# Designing a minibinder for a bacterial Dabb family protein

The target is a Dabb family protein from bacteria, with this sequence: MLAEIGRSRITARADPLGSPAMVRHILLLQQRPDATAEEIDACRDGLASLVGPIPGLLDCHWGANVAPVERRDGFTHGFSMDFTDRASLEAYGPHPQHRVVAAKVRATFERVVVFDFEL

The starting design is a 72-residue minibinder: QHEFTVIVERVGGRLRVRVESDEEKMTEEEYSAFVKDLPRRVRKKLKERYPDFDSNPELRRAFRNQMASYLI

Here is the predicted structure of the unmutated complex.
Amino acid sequence: MLAEIGRSRITARADPLGSPAMVRHILLLQQRPDATAEEIDACRDGLASLVGPIPGLLDCHWGANVAPVERRDGFTHGFSMDFTDRASLEAYGPHPQHRVVAAKVRATFERVVVFDFEL
Amino acid sequence: QHEFTVIVERVGGRLRVRVESDEEKMTEEEYSAFVKDLPRRVRKKLKERYPDFDSNPELRRAFRNQMASYLI
Repeated sequence: MLAEIGRSRITARADPLGSPAMVRHILLLQQRPDATAEEIDACRDGLASLVGPIPGLLDCHWGANVAPVERRDGFTHGFSMDFTDRASLEAYGPHPQHRVVAAKVRATFERVVVFDFEL
Repeated sequence: QHEFTVIVERVGGRLRVRVESDEEKMTEEEYSAFVKDLPRRVRKKLKERYPDFDSNPELRRAFRNQMASYLI
């Protein structure tokens, strides 16, 4: 005896037969008022240096904010990173080389916003 | 369970929350667990020291800024 009718709810899912979805990891960064150019450059260079050593980290793009100042909400810089999959992004967090660079970013930038999404 | 210190300071007129720990001595698994539980543990310490935490927007913002920085 079937208690339920044949109506089904189709939920969007990652392709079960394909590759895991890539993840784009985006940060908006507000520098400390007294952050030096040397400190900021060290963050840029440190983040770029993680591409290669960290498995699944595919690329990194960094830049100063070029939007009109009134649209920046105080954010001075930003970066994006693409990861092979969610698991690679999760492994990136505790990676020893990432932790050293992340500490520099925390010391240089006083406010960050993170936006991660699947591609 | 790794120890940490919460530092509350004013820099350039803005309130900041910082966390100091021996994170460099943690394994990857220890670090992941530490960071996952950190917001709860820091909030508890802040509420213990600053009873008006829940009604203090500046302190709450400084707390959120510091916790978000662990997602870099």

All structures and effects described here come from computation, and none is measured by experiment.

## The binder's second strand and first helix

Would the Arg14Tyr + Glu28Asp variant outcompete the parent sequence, the best design so far, for the target? The binder's Arg14, on its second strand, rests against the target's Pro33 and forms a salt bridge with Glu110. Its Glu28, in the first helix, lies against the target's Pro94 and Pro96.

No, it is predicted to lose. Tyr14 finds no steady contact, and the shorter Asp28 reaches only Pro94. Losing the salt bridge is a plausible cause, though the two mutations cannot be separated.

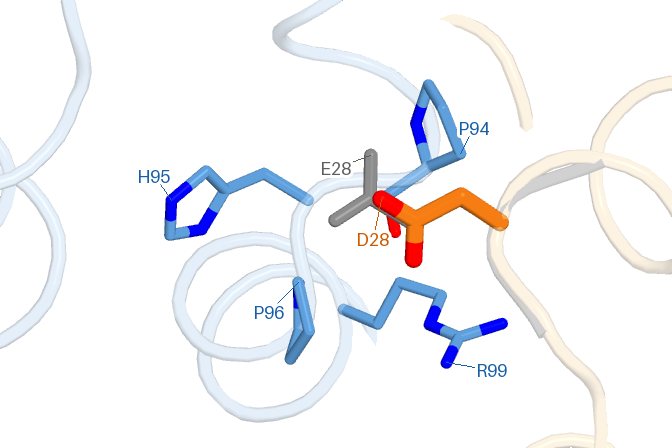
Glu28Asp beside the target's Pro94, His95, Pro96 and Arg99, with the old side chain gray, the new one orange and target residues blue. In every panel, a dashed line is a polar contact in that particular model; the text follows the consensus of the predictions, so the two can differ.

Does Glu28Pro alone, replacing the side chain that touches both target prolines, strengthen or weaken the modelled complex?

In the model it does neither, so the parent sequence stays. Pro28 keeps only Pro94, suggesting that the Pro96 contact and the negative charge here are both dispensable.

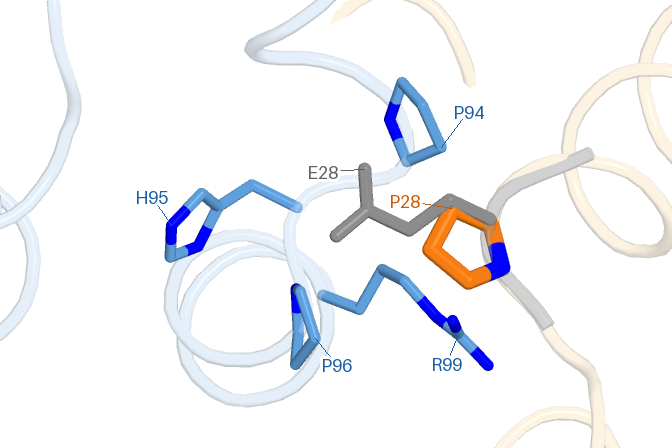
Glu28Pro beside the target's Pro94, His95, Pro96 and Arg99.

Which direction does the computed affinity move with Met26Leu + Glu28Asp? The binder's Met26, in a loop, hydrogen-bonds through its backbone to the target's Arg99, close to where Glu28 meets the prolines.

Downward, by prediction. Leu26 keeps the backbone bond and the binder's Thr27 adds another to Arg99. Asp28 loses Pro96, but proline did so harmlessly, so the contacts do not explain the drop.

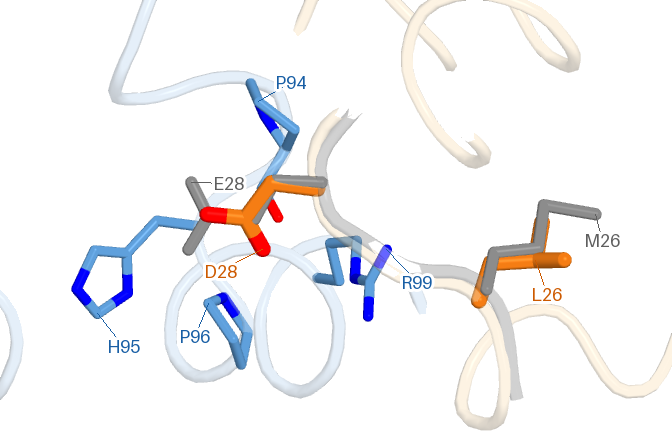
Met26Leu + Glu28Asp near the target's Pro94, Pro96 and Arg99.

## The second helix and its neighbors

Is Arg14Lys + Ala68Gly predicted to make a weaker binder? Arg14 spans the target's Pro33 and Glu110, while Ala68, in the binder's second helix, only grazes the target's Val112 and Val114.

Yes, it is expected to be weaker. Lys14 keeps the salt bridge but leaves Pro33, Gly68 still only brushes the valines, and the binder's Glu23 loses its backbone bond to the target's Arg99. Lysine may lack arginine's reach, or glycine may loosen the helix.

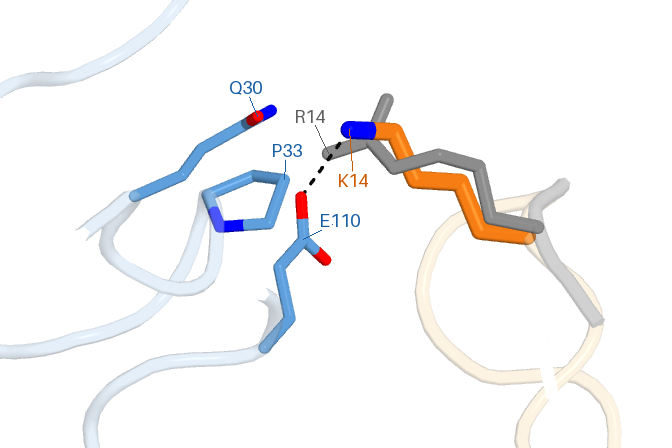
Arg14Lys beside the target's Gln30, Pro33 and Glu110.

Is Glu28Gln + Tyr70Lys an upgrade or a downgrade? Glu28 covers the target's prolines, and Tyr70, in the second helix, leans on the target's Arg106.

A predicted downgrade. Gln28 retains both prolines, but Lys70 brings a positive charge near Arg106, making repulsion a likely contributor. The binder's Asn65 gains hydrogen bonds to the target's backbone at Glu110 and Val112, while its Arg14 and Leu71 slip off the target's Pro33 and Val114, respectively.

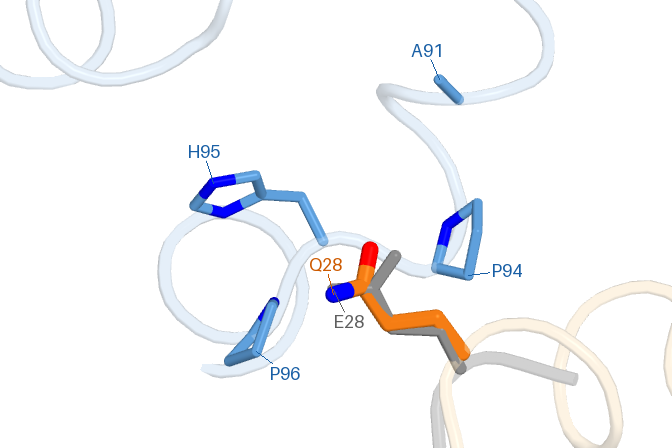
Glu28Gln beside the target's Ala91, Pro94, His95 and Pro96.

Is Glu23Asp + Tyr70Phe predicted to bind worse? The binder's loop residue Glu23 has a backbone bond to the target's Arg99 and a salt bridge with Arg106, the arginine under Tyr70.

No, about equally in the model. Asp23 keeps the backbone bond without the bridge, Phe70 still lies on Arg106, and the binder's Leu71 leaves the target's Val114. Neither that bridge nor the tyrosine hydroxyl appears essential.

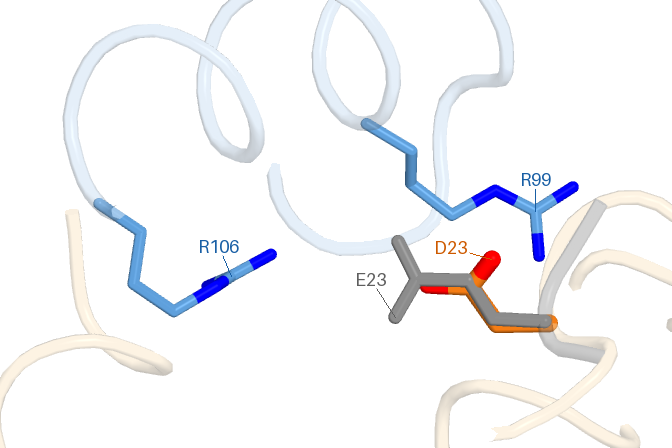
Glu23Asp beside the target's Arg99 and Arg106.

Would Ser69Asp outcompete the parent sequence? The binder's Ser69, in the second helix, also sits against the target's Arg106.

No, it is predicted to lose. Asp69 touches Arg106 without forming a salt bridge. The binder's Ser32 gains the target's Pro94, but its Tyr70 loses Arg106 and its Arg14 loses Pro33. A larger polar group may fit poorly here, even beside an opposite charge.

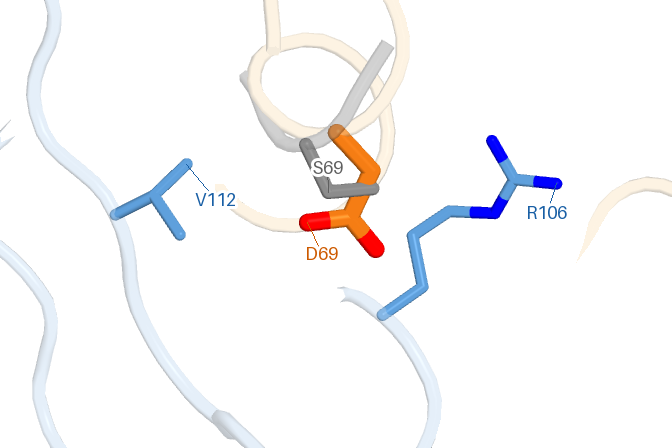
Ser69Asp beside the target's Arg106 and Val112.

## Around the target's prolines and arginines

Does Glu23Asp + Glu28Met strengthen or weaken the modelled complex? The binder's Glu23 engages the target's Arg99 and Arg106, and its Glu28 the two prolines.

Neither, by computation. Asp23 again gives up the salt bridge while keeping its backbone bond, and Met28 covers both prolines. A more hydrophobic side chain here seems to add little.

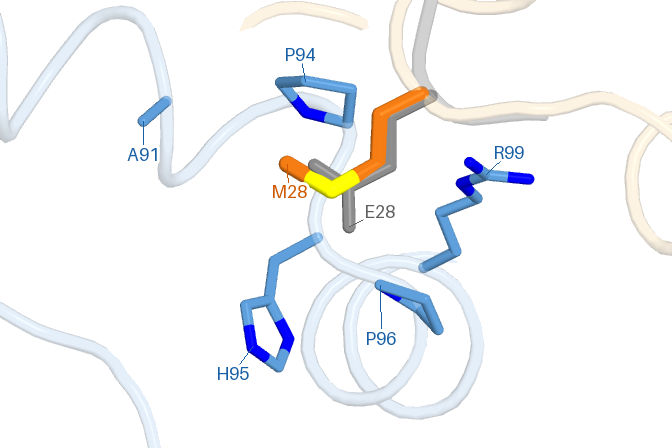
Glu28Met beside the target's Pro94, His95, Pro96 and Arg99.

Which way does the computed affinity move with Glu28Asp + Asn65Leu? Alongside the change at the prolines, this step replaces a second-helix asparagine that touches the target's Arg111.

The predicted affinity falls. Leu65 still touches Arg111. Asp28 trades Pro96 for a salt bridge with the target's Arg99, which the binder's Thr27 also hydrogen-bonds, while Arg14 leaves Pro33. Aspartate at 28 suits a helix poorly and is now common to three losses, but it never appears alone, so it is only a suspect.

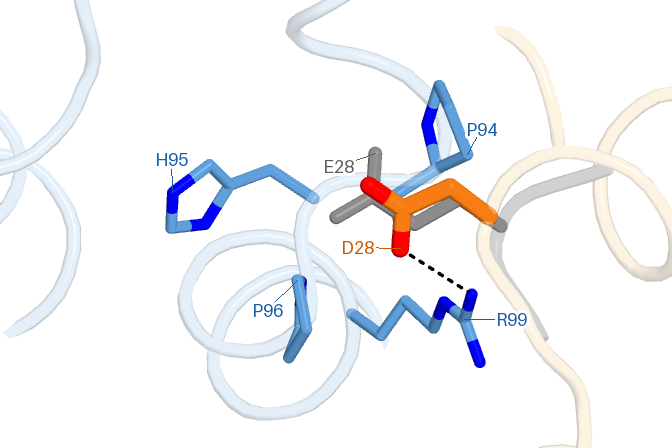
Glu28Asp beside the target's Pro94, Pro96 and Arg99.

## The binder's C-terminal end and the loop by Pro33

Is Tyr70Trp + Ile72Met expected to make a weaker binder? Tyr70 rests on the target's Arg106. Ile72, the binder's terminal residue, nestles among the target's Leu27, Phe79, Ala102, Val105 and Val112, with backbone bonds to His25 and Tyr92.

Not weaker, just equivalent in the prediction. Trp70 stays on Arg106. Met72 keeps the pocket contacts except Val112 and swaps Tyr92 for the target's His98, while the binder's Leu71 leaves Val114. Both sites seem to accept side chains of similar character.

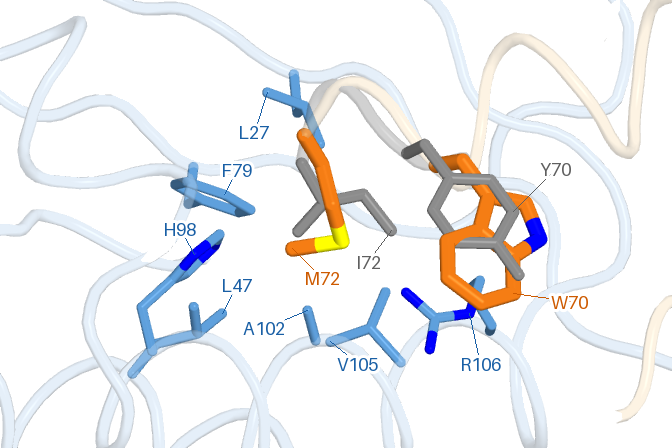
Tyr70Trp + Ile72Met among the target's Leu27, Phe79, His98, Ala102, Val105 and Arg106.

Is Ala68Ile an upgrade or a downgrade? The binder's small alanine scarcely reaches the target's Val112 and Val114.

A predicted upgrade, and it becomes the parent sequence. Ile68 presses against Val112, probably filling hydrophobic space that alanine leaves open. The binder's Arg14 also settles against the target's Glu110, although Glu23 loses its backbone bond to Arg99 and Leu71 eases off Val114.

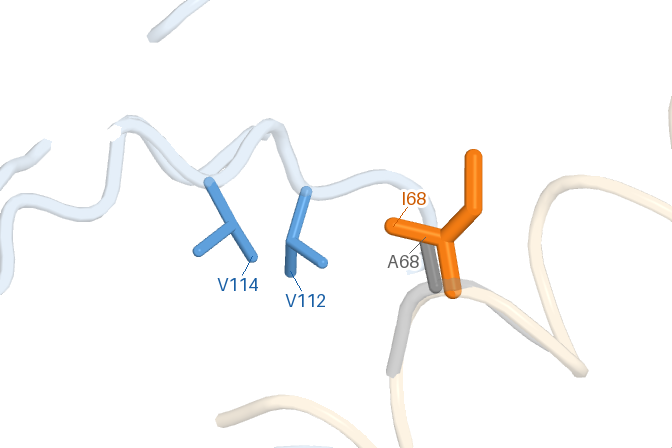
Ala68Ile beside the target's Val112 and Val114.

Is Gly12Ala + Gln66Ile predicted to bind worse? The binder's Gly12, in a loop, only skims the target's Pro33, and its Gln66, in the second helix, hardly meets Arg106.

No, it is expected to bind better, and both mutations join the parent sequence. Ala12 now rests on Pro33 and Ile66 on Arg106. The binder's Glu23 regains its backbone bond, while its Arg16 stops packing against the target's Arg32. Added nonpolar contact likely helps, though either mutation could supply the gain.

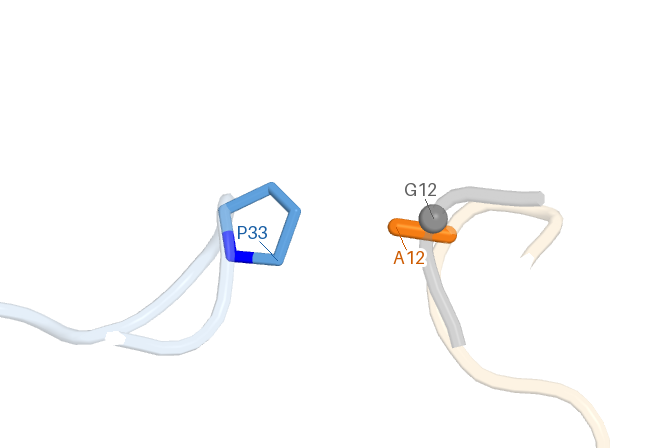
Gly12Ala beside the target's Pro33.

## The first helix and position 71

Would Glu28Pro + Arg43Met outcompete the parent sequence? Glu28 still touches both target prolines, while Arg43, further along the binder's first helix, has no lasting contact with the target.

Plausibly not; they look evenly matched in the model, and neither mutation is kept. Pro28 again holds only Pro94, and Met43 stays clear of the target, consistent with two tolerant positions.

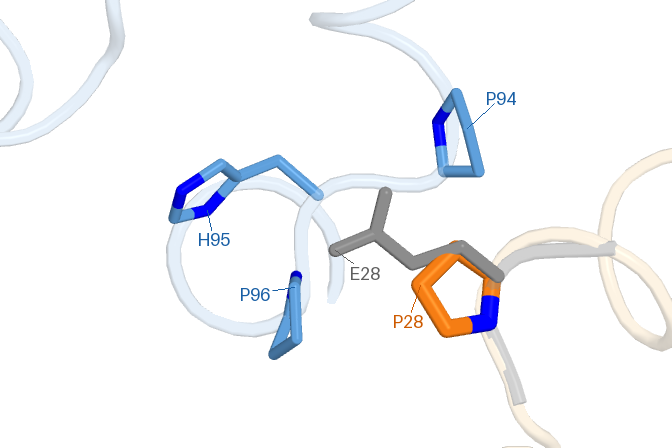
Glu28Pro beside the target's Pro94, His95 and Pro96.

Is Leu71Ile expected to strengthen or weaken the complex? The binder's Leu71, ending the second helix, now only brushes the target's His25, Leu27 and Val114.

It weakens the modelled complex, even though Ile71 makes firmer contact with Val114. The contacts do not account for this; perhaps branching close to the backbone sits awkwardly at this end of the helix.

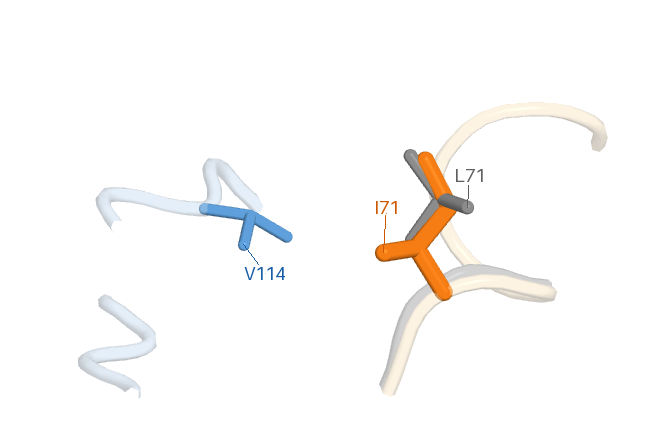
Leu71Ile beside the target's Val114.

Which direction does the computed affinity move with Val42Ala + Leu71His? Val42, in the binder's first helix, makes no steady target contact, and Leu71 has only those glancing ones.

Upward, by prediction, so both enter the parent sequence. Ala42 stays away from the target, His71 only grazes His25 and Val114, and Glu23's backbone bond to the target's Arg99 disappears. The contacts leave the gain unexplained, and neither mutation can be credited alone.

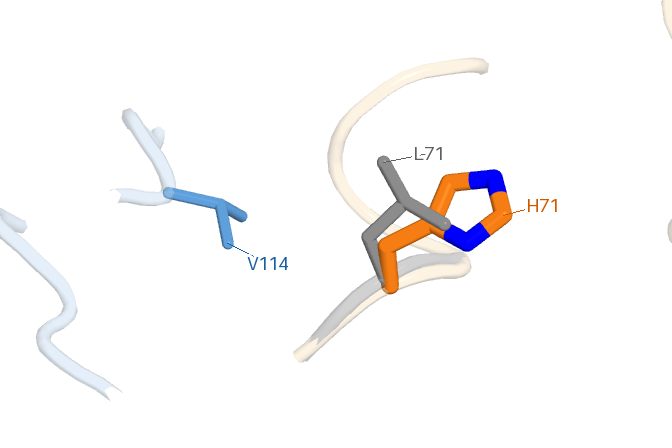
Leu71His beside the target's Val114.

## The partners of Glu110 and Arg106

Is Arg14Trp + Ser69Asn expected to make a weaker binder? The binder's Arg14 lies along the target's Pro33 and Glu110, forming a salt bridge with the latter, and its Ser69 touches Arg106.

Yes, a far weaker one in the prediction. Trp14 hardly reaches Glu110 and cannot pair with its charge. Asn69 touches the target's Arg106 and Val112, but the binder's Ile66 loses Arg106. The missing bridge and crowding at position 69 could both contribute.

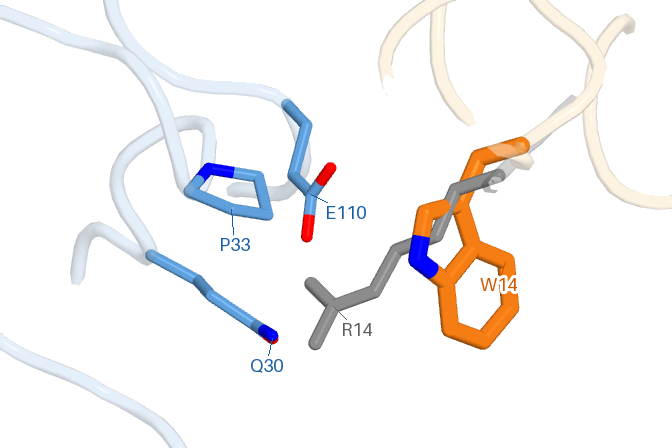
Arg14Trp beside the target's Gln30, Pro33 and Glu110.

Is Glu28Lys + Tyr70Thr an upgrade or a downgrade? Glu28 lies on the target's Pro94 and Pro96, and Tyr70 on its Arg106.

A large predicted downgrade. The binder can no longer be placed reliably on the target, so its contacts are unknown. A positive charge near the target's Arg99 and the loss of the aromatic ring are both possible causes.

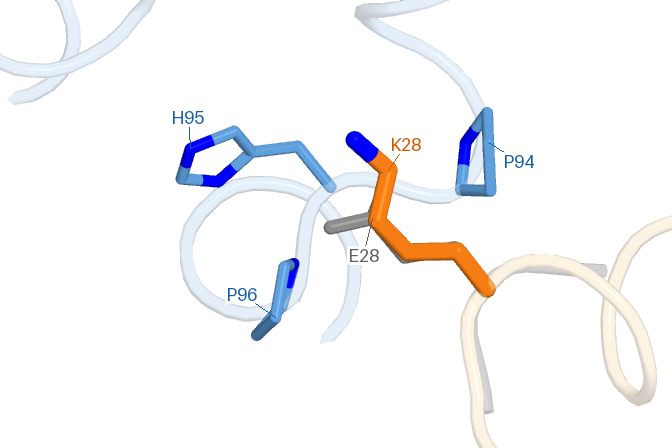
Glu28Lys beside the target's Pro94, His95 and Pro96.

## The whole complex

The best design overall carries Gly12Ala + Val42Ala + Gln66Ile + Ala68Ile + Leu71His. It is predicted to bind far better than the starting design, with a confidently modelled interface.

Its sequence is: QHEFTVIVERVAGRLRVRVESDEEKMTEEEYSAFVKDLPRRARKKLKERYPDFDSNPELRRAFRNIMISYHI

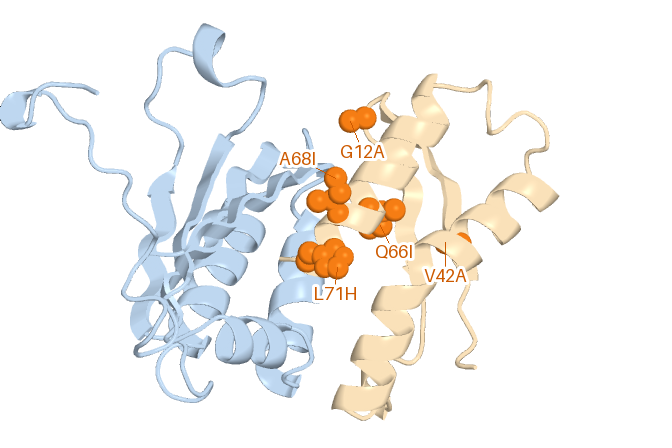
The whole final complex, with the target pale blue, the binder pale orange and side chains that differ from the start as orange spheres.

## What this target wants from a binder

The predictions favor hydrophobic side chains near the binder's C-terminus. Ile72 sits against the target's Phe79, Val105 and Val112, with backbone bonds to His25 and Tyr92, and methionine appears acceptable there. Isoleucine at 68, against Val112, is the one gain traced to a single mutation.

Around the target's Arg106, they favor a small serine at binder position 69, an aromatic ring at 70 and, with shared credit, isoleucine at 66. At the target's Pro33 and Glu110, they favor Arg14, with Ala12 nearby. Every replacement of that arginine fares worse, though always alongside another mutation.

Other sites look more forgiving. Binder position 23 can forgo its salt bridge, and 28 accepts glutamate, proline or methionine against the target's Pro94. The binder's Met26 backbone and Tyr31 hold the target's Arg99, and its Asn65 touches Arg111, but their individual importance is unresolved. The binder's Ala42 and His71 are favored as a pair, for unclear reasons.

The clearest mutations to avoid are Ser69Asp and Leu71Ile, each predicted to weaken binding by itself. Aspartate or lysine at 28, asparagine at 69, and lysine or threonine at 70 appear only in losing combinations, so the predictions argue against them more tentatively.